User: The target is a chemoreceptor zinc-binding domain-containing protein from Pseudomonadota.

Target sequence: MDAETIGKDNCCQLGVWLYGEGKLKYSAKPEFGAIIQKHKAFHAEAGKIARLINSNQYALAEEEMGTGTPYSQASSAVGAAIIAFKRHL

Starting nanobody, numbered sequentially along the chain: QLQLVESGGGLVQPGGSLRLSCEASGFTDNIIIDYWYRQAPGKQRELVAFIQSGGRTSYADSVKGRFTISRDNAKNTVYLQMNSLRPEDTAIYYCVTLAELGDSFEDYWGKGTPVTVSS

Co-folded model of the target and the binder:
């Protein structure tokens, strides 16, 4: 499985719930909308990593997934949004 | 151009059936999920059913057991079979497609097809 597929699989697993069952049940909750927004941002960052991998820039892709990067910050923002959503259930 | 065209709406008696169709054009293999929404006068828009690109379906509690969403990939068409219709199903029904374009998720909406369930 290539790195682009792995990145999309992680994003798609949360995305599958967000745009399916989650939307069906929680679309009116502001905290759910926040998860959607943070997930969109994370998806965009994952796409940047996938493009680096597709252009054989493996060392840069690894560096851009490390602590303090936009990718890791976007990933953390999704997690924080999920925690906030659960608190308001 | 990316287009969704609904058809099949109309006037039907309580207990009757209708089949809505939504023909998509201009989409490639980038569709993530198709939805049917409805909006009754003076009410908020309501998600009724969805079908994911892999075929998994789900329904709002208010229509479970009465409505069936399906997809014919050869015709690029999504259907909503509506059985045992009730007056509270009266609404404008919208076909919606979520697609991935580049790094973005984009919603595409049809014009809507009105359904009236009345004696």
């Amino acid at each position: 499985m290539d790195a682009e597929t792995i990145g999309k699989d992680n994003c798609c697993q949360l995305g599958v719930w967000l745009y399916g069952e989650g939307k069906l049940k929680y679309s009116a909750k502001p905290e759910f909308g926040a998860i959607i927004q943070k997930h969109k941002a994370f998806h965009a960052e994952a796409g940047k990593i996938a493009r680096l991998i597709n252009s054989n820039q493996y060392a840069l892709a690894e560096e851009e997934m490390g602590t303090g990067t936009p990718y890791s910050q976007a990933s953390s923002a999704v997690g924080a949004a999920i925690i906030a959503f659960k608190r308001h259930l | 151009q990316l287009q969704l065209v609904e058809s099949g709406g109309g006037l039907v008696q309580p207990g009757g059936s209708l089949r809505l169709s939504c023909e998509a054009s201009g989409f490639t293999d980038n569709i993530i999920i198709d939805y049917w929404y409805r909006q009754a006068p003076g009410k908020q828009r309501e998600l009724v059913a969805f079908i994911q690109s892999g075929g998994r379906t789900s329904y709002a509690d208010s229509v479970k057991g009465r409505f069936t969403i399906s997809r014919d990939n050869a015709k690029n068409t999504v259907y909503l079979q509506m059985n045992s219709l009730r007056p509270e199903d009266t609404a404008i029904y919208y076909c919606v497609t979520l697609a991935e374009l580049g790094d973005s998720f984009e919603d595409y909406w049809g014009k809507g097809t009105p359904v009236t369930v009345s004696s």

All structures and outcomes here are computed, with no measurements behind them.

Can you tell me whether D107E damages the interface?

Reply: No, it is predicted to benefit binding, and this candidate becomes the running best. Asp107, in the binder's CDR3, only grazes target Lys23, whereas Glu107 forms a salt bridge with it. The extra methylene probably supplies the reach.

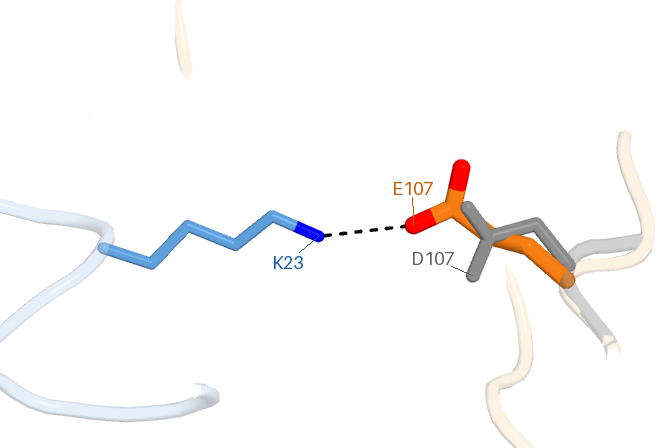
D107E beside target Lys23, with the old side chain gray, the new one orange and the target blue. Here and below, any dashes link polar atoms that lie close in one sampled model; a bond that most other predictions lack is treated as absent in the text.

User: Would I33R with Y35Q hurt how the binder sticks?

Reply: Yes, the pair is predicted to hurt badly. Both CDR1 residues normally rest against target Tyr19, and Tyr35 also hydrogen-bonds to its backbone and touches target Lys23. The candidate has no reliable bound model. Flexible polar side chains may cover this aromatic patch poorly.

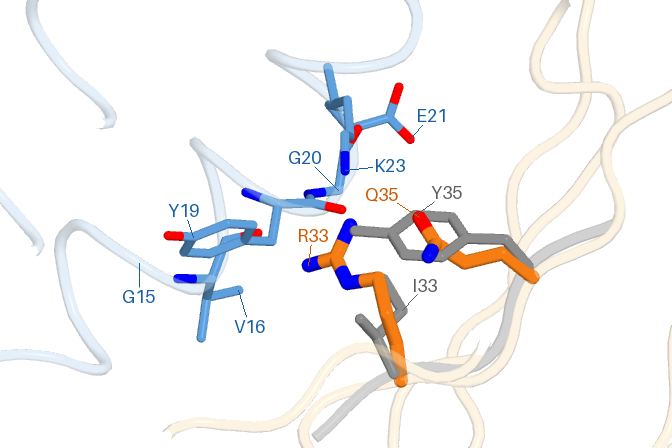
I33R and Y35Q laid onto the earlier design's pose, near target Val16, Tyr19 and Lys23.

User: Should the Y35F, Q52M candidate bind worse than the running best?

Reply: Yes, it is expected to bind far worse, and it cannot be placed with confidence. Phenylalanine lacks the hydroxyl that presumably links binder Tyr35 to the backbone of target Tyr19. Gln52, in CDR2, only brushes target Val16 and Gly20, so I suspect the hydroxyl, though the pair does not isolate it.

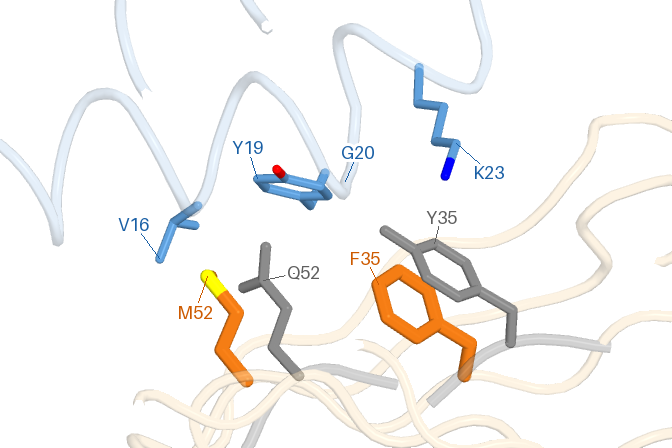
Y35F and Q52M with target Val16, Tyr19, Gly20 and Lys23.

User: Do S58L and G102Y together damage the interface?

Reply: Yes, predicted binding suffers greatly, and no dependable pose emerges. Leucine cannot keep the hydrogen bond from CDR2 Ser58 to target Glu21, and tyrosine adds a large ring where CDR3 Gly102 skims target His43. Either replacement could crowd the interface.

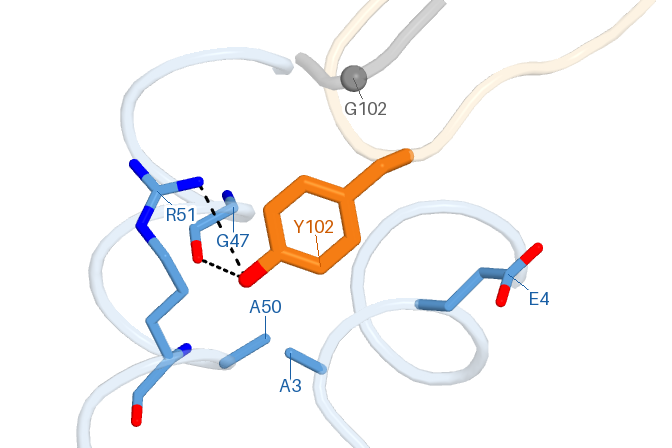
G102Y with target Glu4, Gly47 and Arg51.

User: Would R56K, E100P and F105W hurt?

Reply: No, the prediction shows no real effect, and the running best stays. In CDR2, Lys56 keeps arginine's salt bridge to target Glu21. In CDR3, Pro100 gives up glutamate's hydrogen bond and packing with target His43. Trp105 lies against target Cys12, Gly15, Val16 and Tyr19, where phenylalanine meets Tyr19, His39 and His43. Binder Tyr35 and Asp103 also lose their packing against target Lys23 and Ala44, respectively. The larger ring may offset these losses.

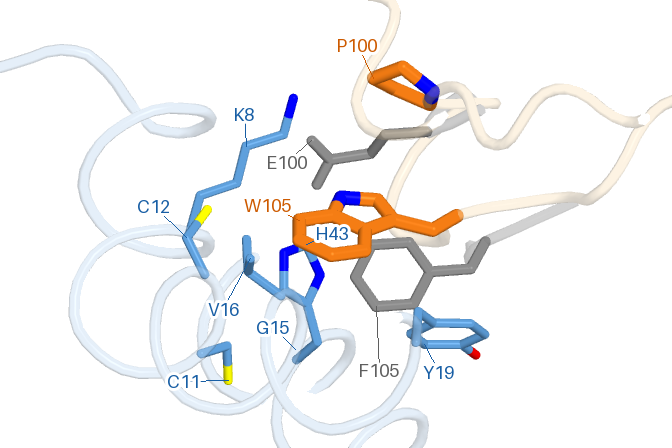
F105W and E100P with target Cys12, Val16, Tyr19 and His43.

User: Should the Y35D candidate bind worse?

Reply: Yes, far worse by prediction, with no trustworthy pose. Aspartate seems too short and polar to reproduce tyrosine's backbone hydrogen bond and its packing against target Tyr19 and Lys23. As a lone replacement, it shows that binder position 35 matters in itself.

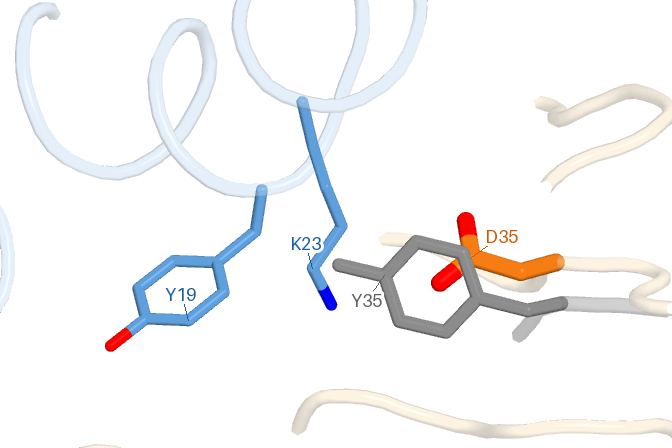
Y35D with target Tyr19 and Lys23.

User: Can you tell me whether D29M with F105V damages the interface?

Reply: Yes, modelled binding suffers. CDR1 position 29 has no stable target contact before or after. Binder Val105 keeps target Tyr19 but loses His39 and His43. Binder Glu100 trades His43 for a salt bridge with target Lys8, and Asp103 comes off target Ala44. The short valine is the likelier cause.

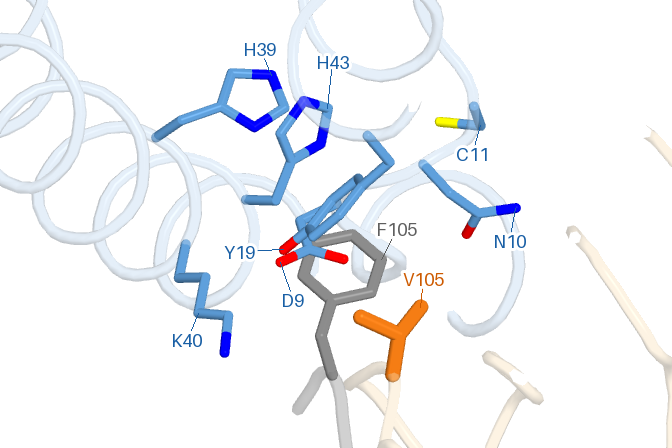
F105V with target Tyr19, His39 and His43.

User: Would I33L, F50T and E100L hurt how it sticks?

Reply: Yes, they are predicted to hurt severely, leaving the pose uncertain. In the running best, binder Ile33 meets target Tyr19, Glu100 holds target His43, and CDR2 Phe50 covers target Gly20, Glu21 and Leu24. Threonine probably cannot fill the ring's place, but the blame cannot be divided.

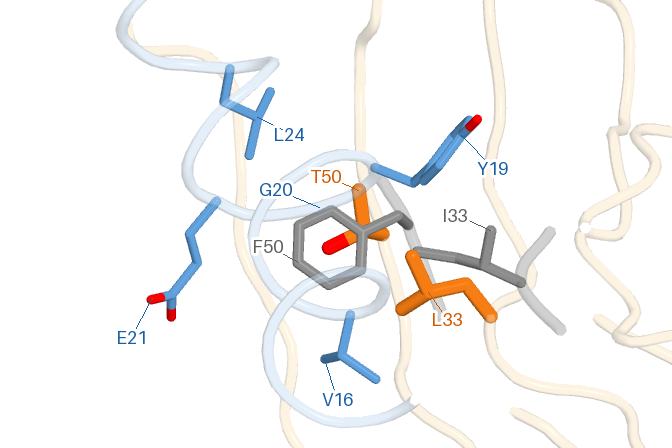
F50T and I33L with target Tyr19, Gly20, Glu21 and Leu24.

User: Should a candidate with S58G, F105L and E107D bind worse than the running best?

Reply: No, it is expected to bind better, and all three replacements carry forward. Binder Leu105 keeps target Tyr19 and His43 while exchanging His39 for Lys40. The salt bridge from position 107 moves from target Lys23 to Lys40, and binder Asp103 gains contact with target Gly47. Gly58 loses serine's hydrogen bond to target Glu21, and binder Arg56 loses its salt bridge there. A better seated CDR3 may outweigh those losses, though no single replacement can take the credit.

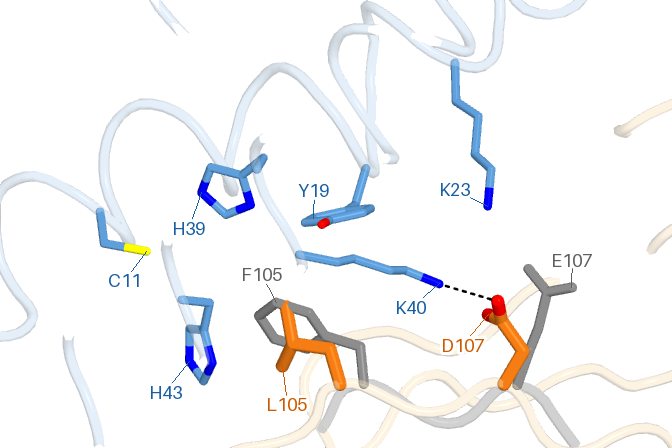
F105L and E107D with target Tyr19, Lys23, Lys40 and His43.

User: Does G58A damage the interface?

Reply: No, predicted binding holds, and the running best keeps Gly58. Alanine, like glycine, only brushes target Glu21 and Leu24, so a methyl apparently fits. Binder Arg56 regains its salt bridge to Glu21 without evident benefit.

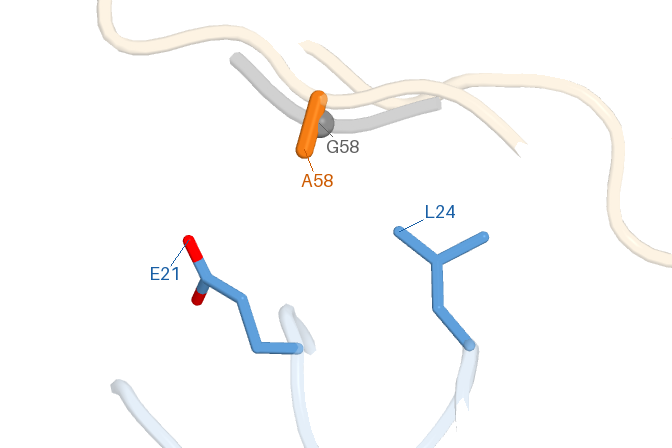
G58A with target Glu21 and Leu24.

User: Would L105V hurt?

Reply: Yes, it is predicted to hurt. Binder Val105 still meets target Lys40 and His43 but loses Tyr19. Leucine's extra length probably lets it span the two helical stretches that carry these residues.

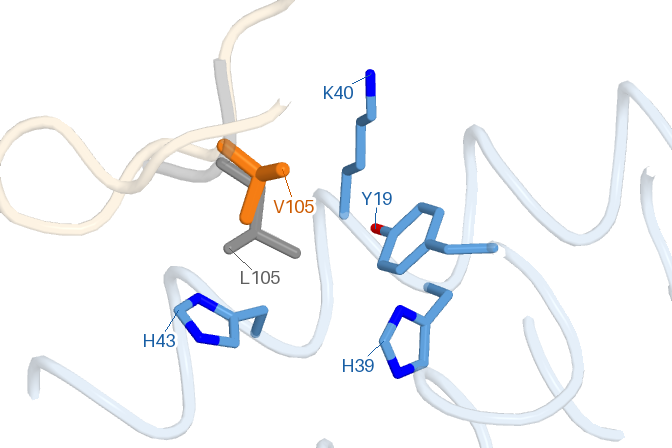
L105V with target Tyr19, Lys40 and His43.

User: Should the E100H, D103W, L105T candidate bind worse?

Reply: Yes, its computed binding is far worse. Binder His100 sits against target Lys8 instead of bonding to His43. Trp103 spreads over target Ala3, Glu4, Gly7, Gly47 and Arg51, but forfeits Asp103's salt bridge to Arg51 and backbone hydrogen bond to His43. Thr105 hardly reaches target Tyr19 and Lys40, and binder Asp107 loses its salt bridge. The added bulk seems a poor substitute for CDR3's matched polar contacts.

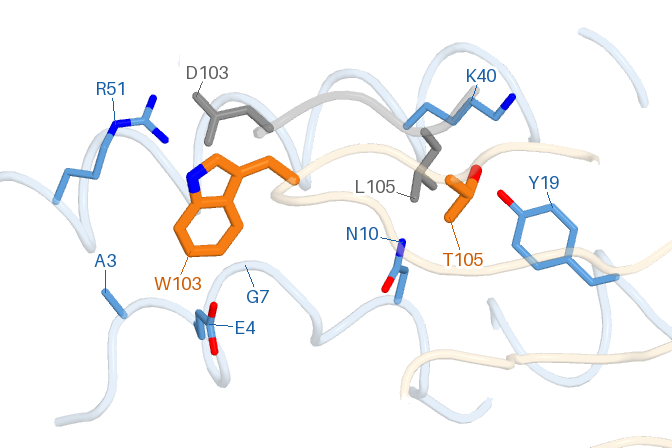
D103W and L105T with target Glu4, Tyr19, Lys40 and Arg51.

User: Do F50I, E100M and D107L damage the interface?

Reply: Yes, predicted binding suffers heavily, with no credible bound arrangement. The binder loses the ring over target Gly20, the acid bonded to target His43 and the charge paired with target Lys40. Any of these could contribute.

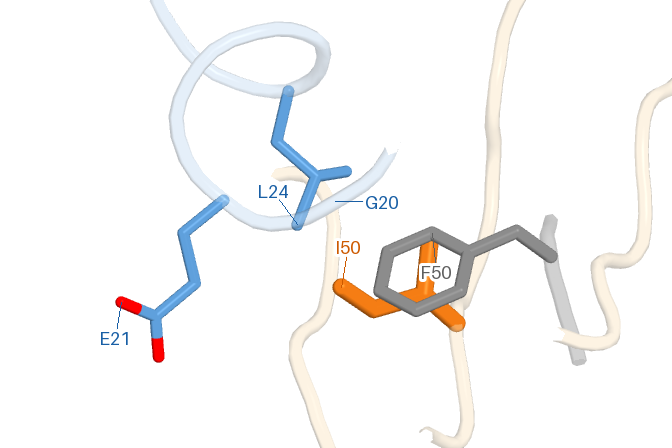
F50I with target Gly20, Glu21 and Leu24.

User: Would E100K with D103N hurt how it sticks?

Reply: Yes, they are expected to hurt. Neither new residue keeps a stable contact, so these positions lose their hydrogen bonds to target His43, packing around Ala44 and salt bridge to Arg51. Making CDR3 more positive probably suits a helix bearing Lys48 and Arg51 poorly.

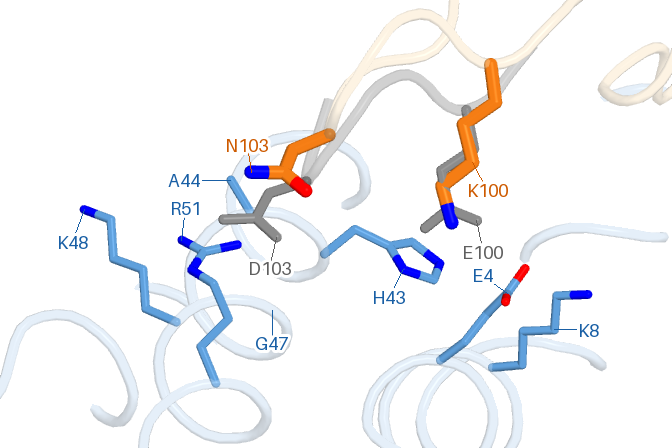
D103N and E100K with target His43, Ala44, Lys48 and Arg51.

User: Should the F50R candidate bind worse than the running best?

Reply: Yes, far worse in the prediction, which finds no convincing pose. Target Gly20 has no side chain, so it likely leaves a shallow hollow beside Glu21 and Leu24 that suits phenylalanine's flat ring. Arginine apparently cannot stand in, despite the nearby negative charge.

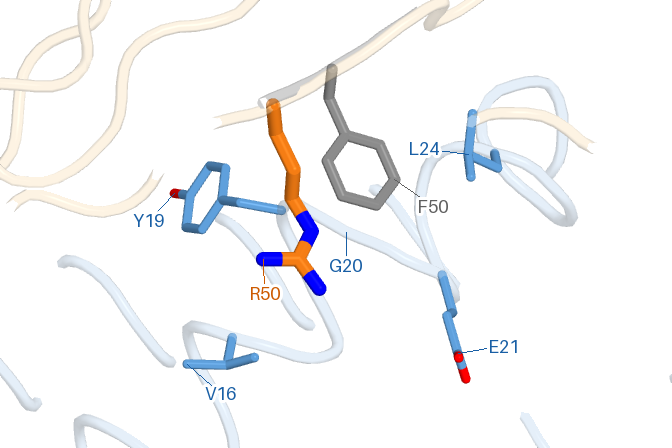
F50R with target Gly20, Glu21 and Leu24.

User: Can you tell me whether Q52M alone damages the interface?

Reply: No, modelled binding holds, and the running best is unchanged. Binder Gln52 now hydrogen-bonds to the backbone of target Val16, and methionine substitutes nonpolar contact with that residue. This points to Y35F as the problem in the earlier pair, although the surrounding design differs.

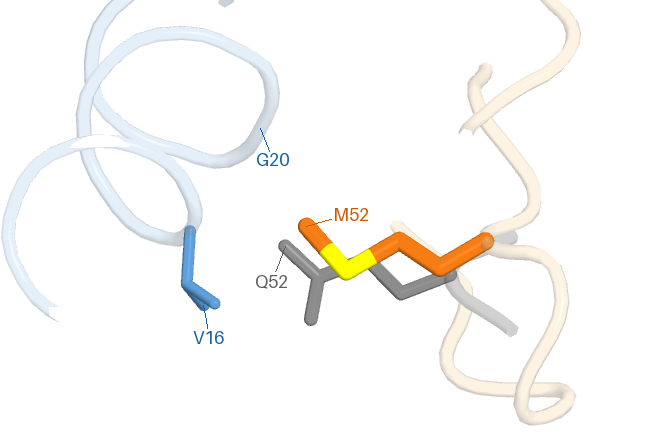
Q52M with target Val16 and Gly20.

User: Would G58R hurt?

Reply: Yes, it is predicted to hurt a great deal. Unlike glycine, binder Arg58 presses against target Glu21 and forms a salt bridge, and Arg56 pairs with Glu21 too. Binder Gln52 loses its hydrogen bond to target Val16. These contacts do not explain so large a drop, though crowding is possible.

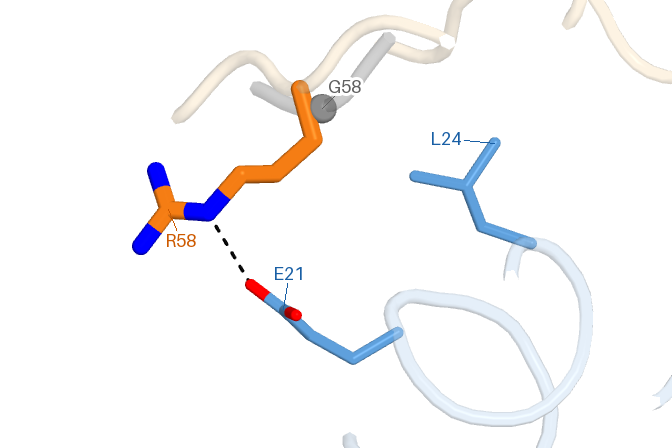
G58R with target Glu21 and Leu24.

User: Should the Q52W, Y59L candidate bind worse?

Reply: No, it is expected to bind better, and it becomes the running best. Binder Trp52 trades glutamine's hydrogen bond for packing against target Val16 and Tyr19, while binder Ile33 comes off Tyr19. CDR2 position 59 only grazes target Leu24 either way. The broad indole ring is the likelier source of the gain, but its effect is not isolated.

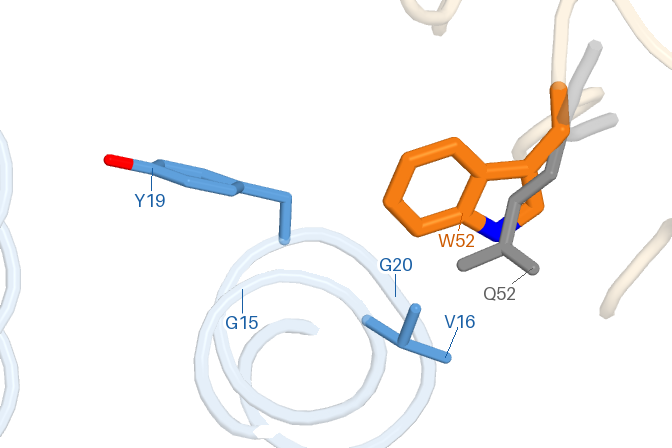
Q52W with target Gly15, Val16, Tyr19 and Gly20.

User: Which design is best overall?

Reply: That candidate, which is predicted to bind far better than the start, with a confidently modelled interface. It carries Q52W, S58G, Y59L and F105L, with position 107 back at aspartate.

Its sequence: QLQLVESGGGLVQPGGSLRLSCEASGFTDNIIIDYWYRQAPGKQRELVAFIWSGGRTGLADSVKGRFTISRDNAKNTVYLQMNSLRPEDTAIYYCVTLAELGDSLEDYWGKGTPVTVSS

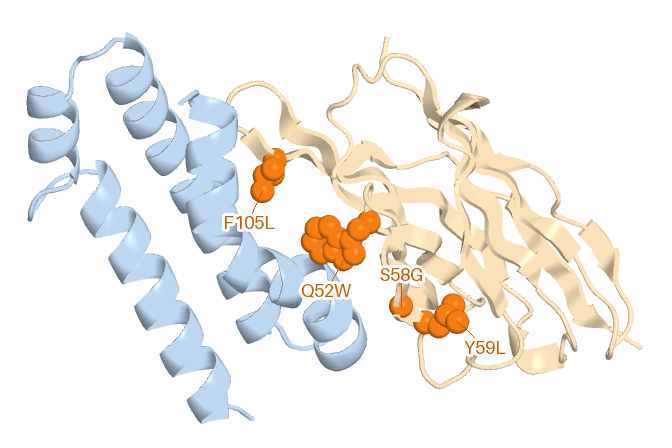
The whole final complex, with the target pale blue, the binder pale orange and side chains that differ from the start as orange spheres.

User: What does this target want from a binder?

Reply: The predictions favor aromatic and nonpolar cover for the target helix from Val16 to Leu24. Binder Tyr35, with its ring and hydroxyl, and Phe50 have the clearest support, joined by Leu47, Trp52 and Leu98. Position 105 does well with a hydrophobic side chain long enough to reach both target Tyr19 and His43, such as leucine.

Along the other helical stretch, they favor an acidic CDR3, with Asp103 at target Arg51, Asp107 at target Lys40 and Glu100 at target His43, though one combination tolerates losing Glu100.

They disfavor replacing the rings at binder positions 35 and 50, shortening 105 to valine, and stripping several acids from CDR3. Position 58 is best kept small, even when a larger residue offers a salt bridge.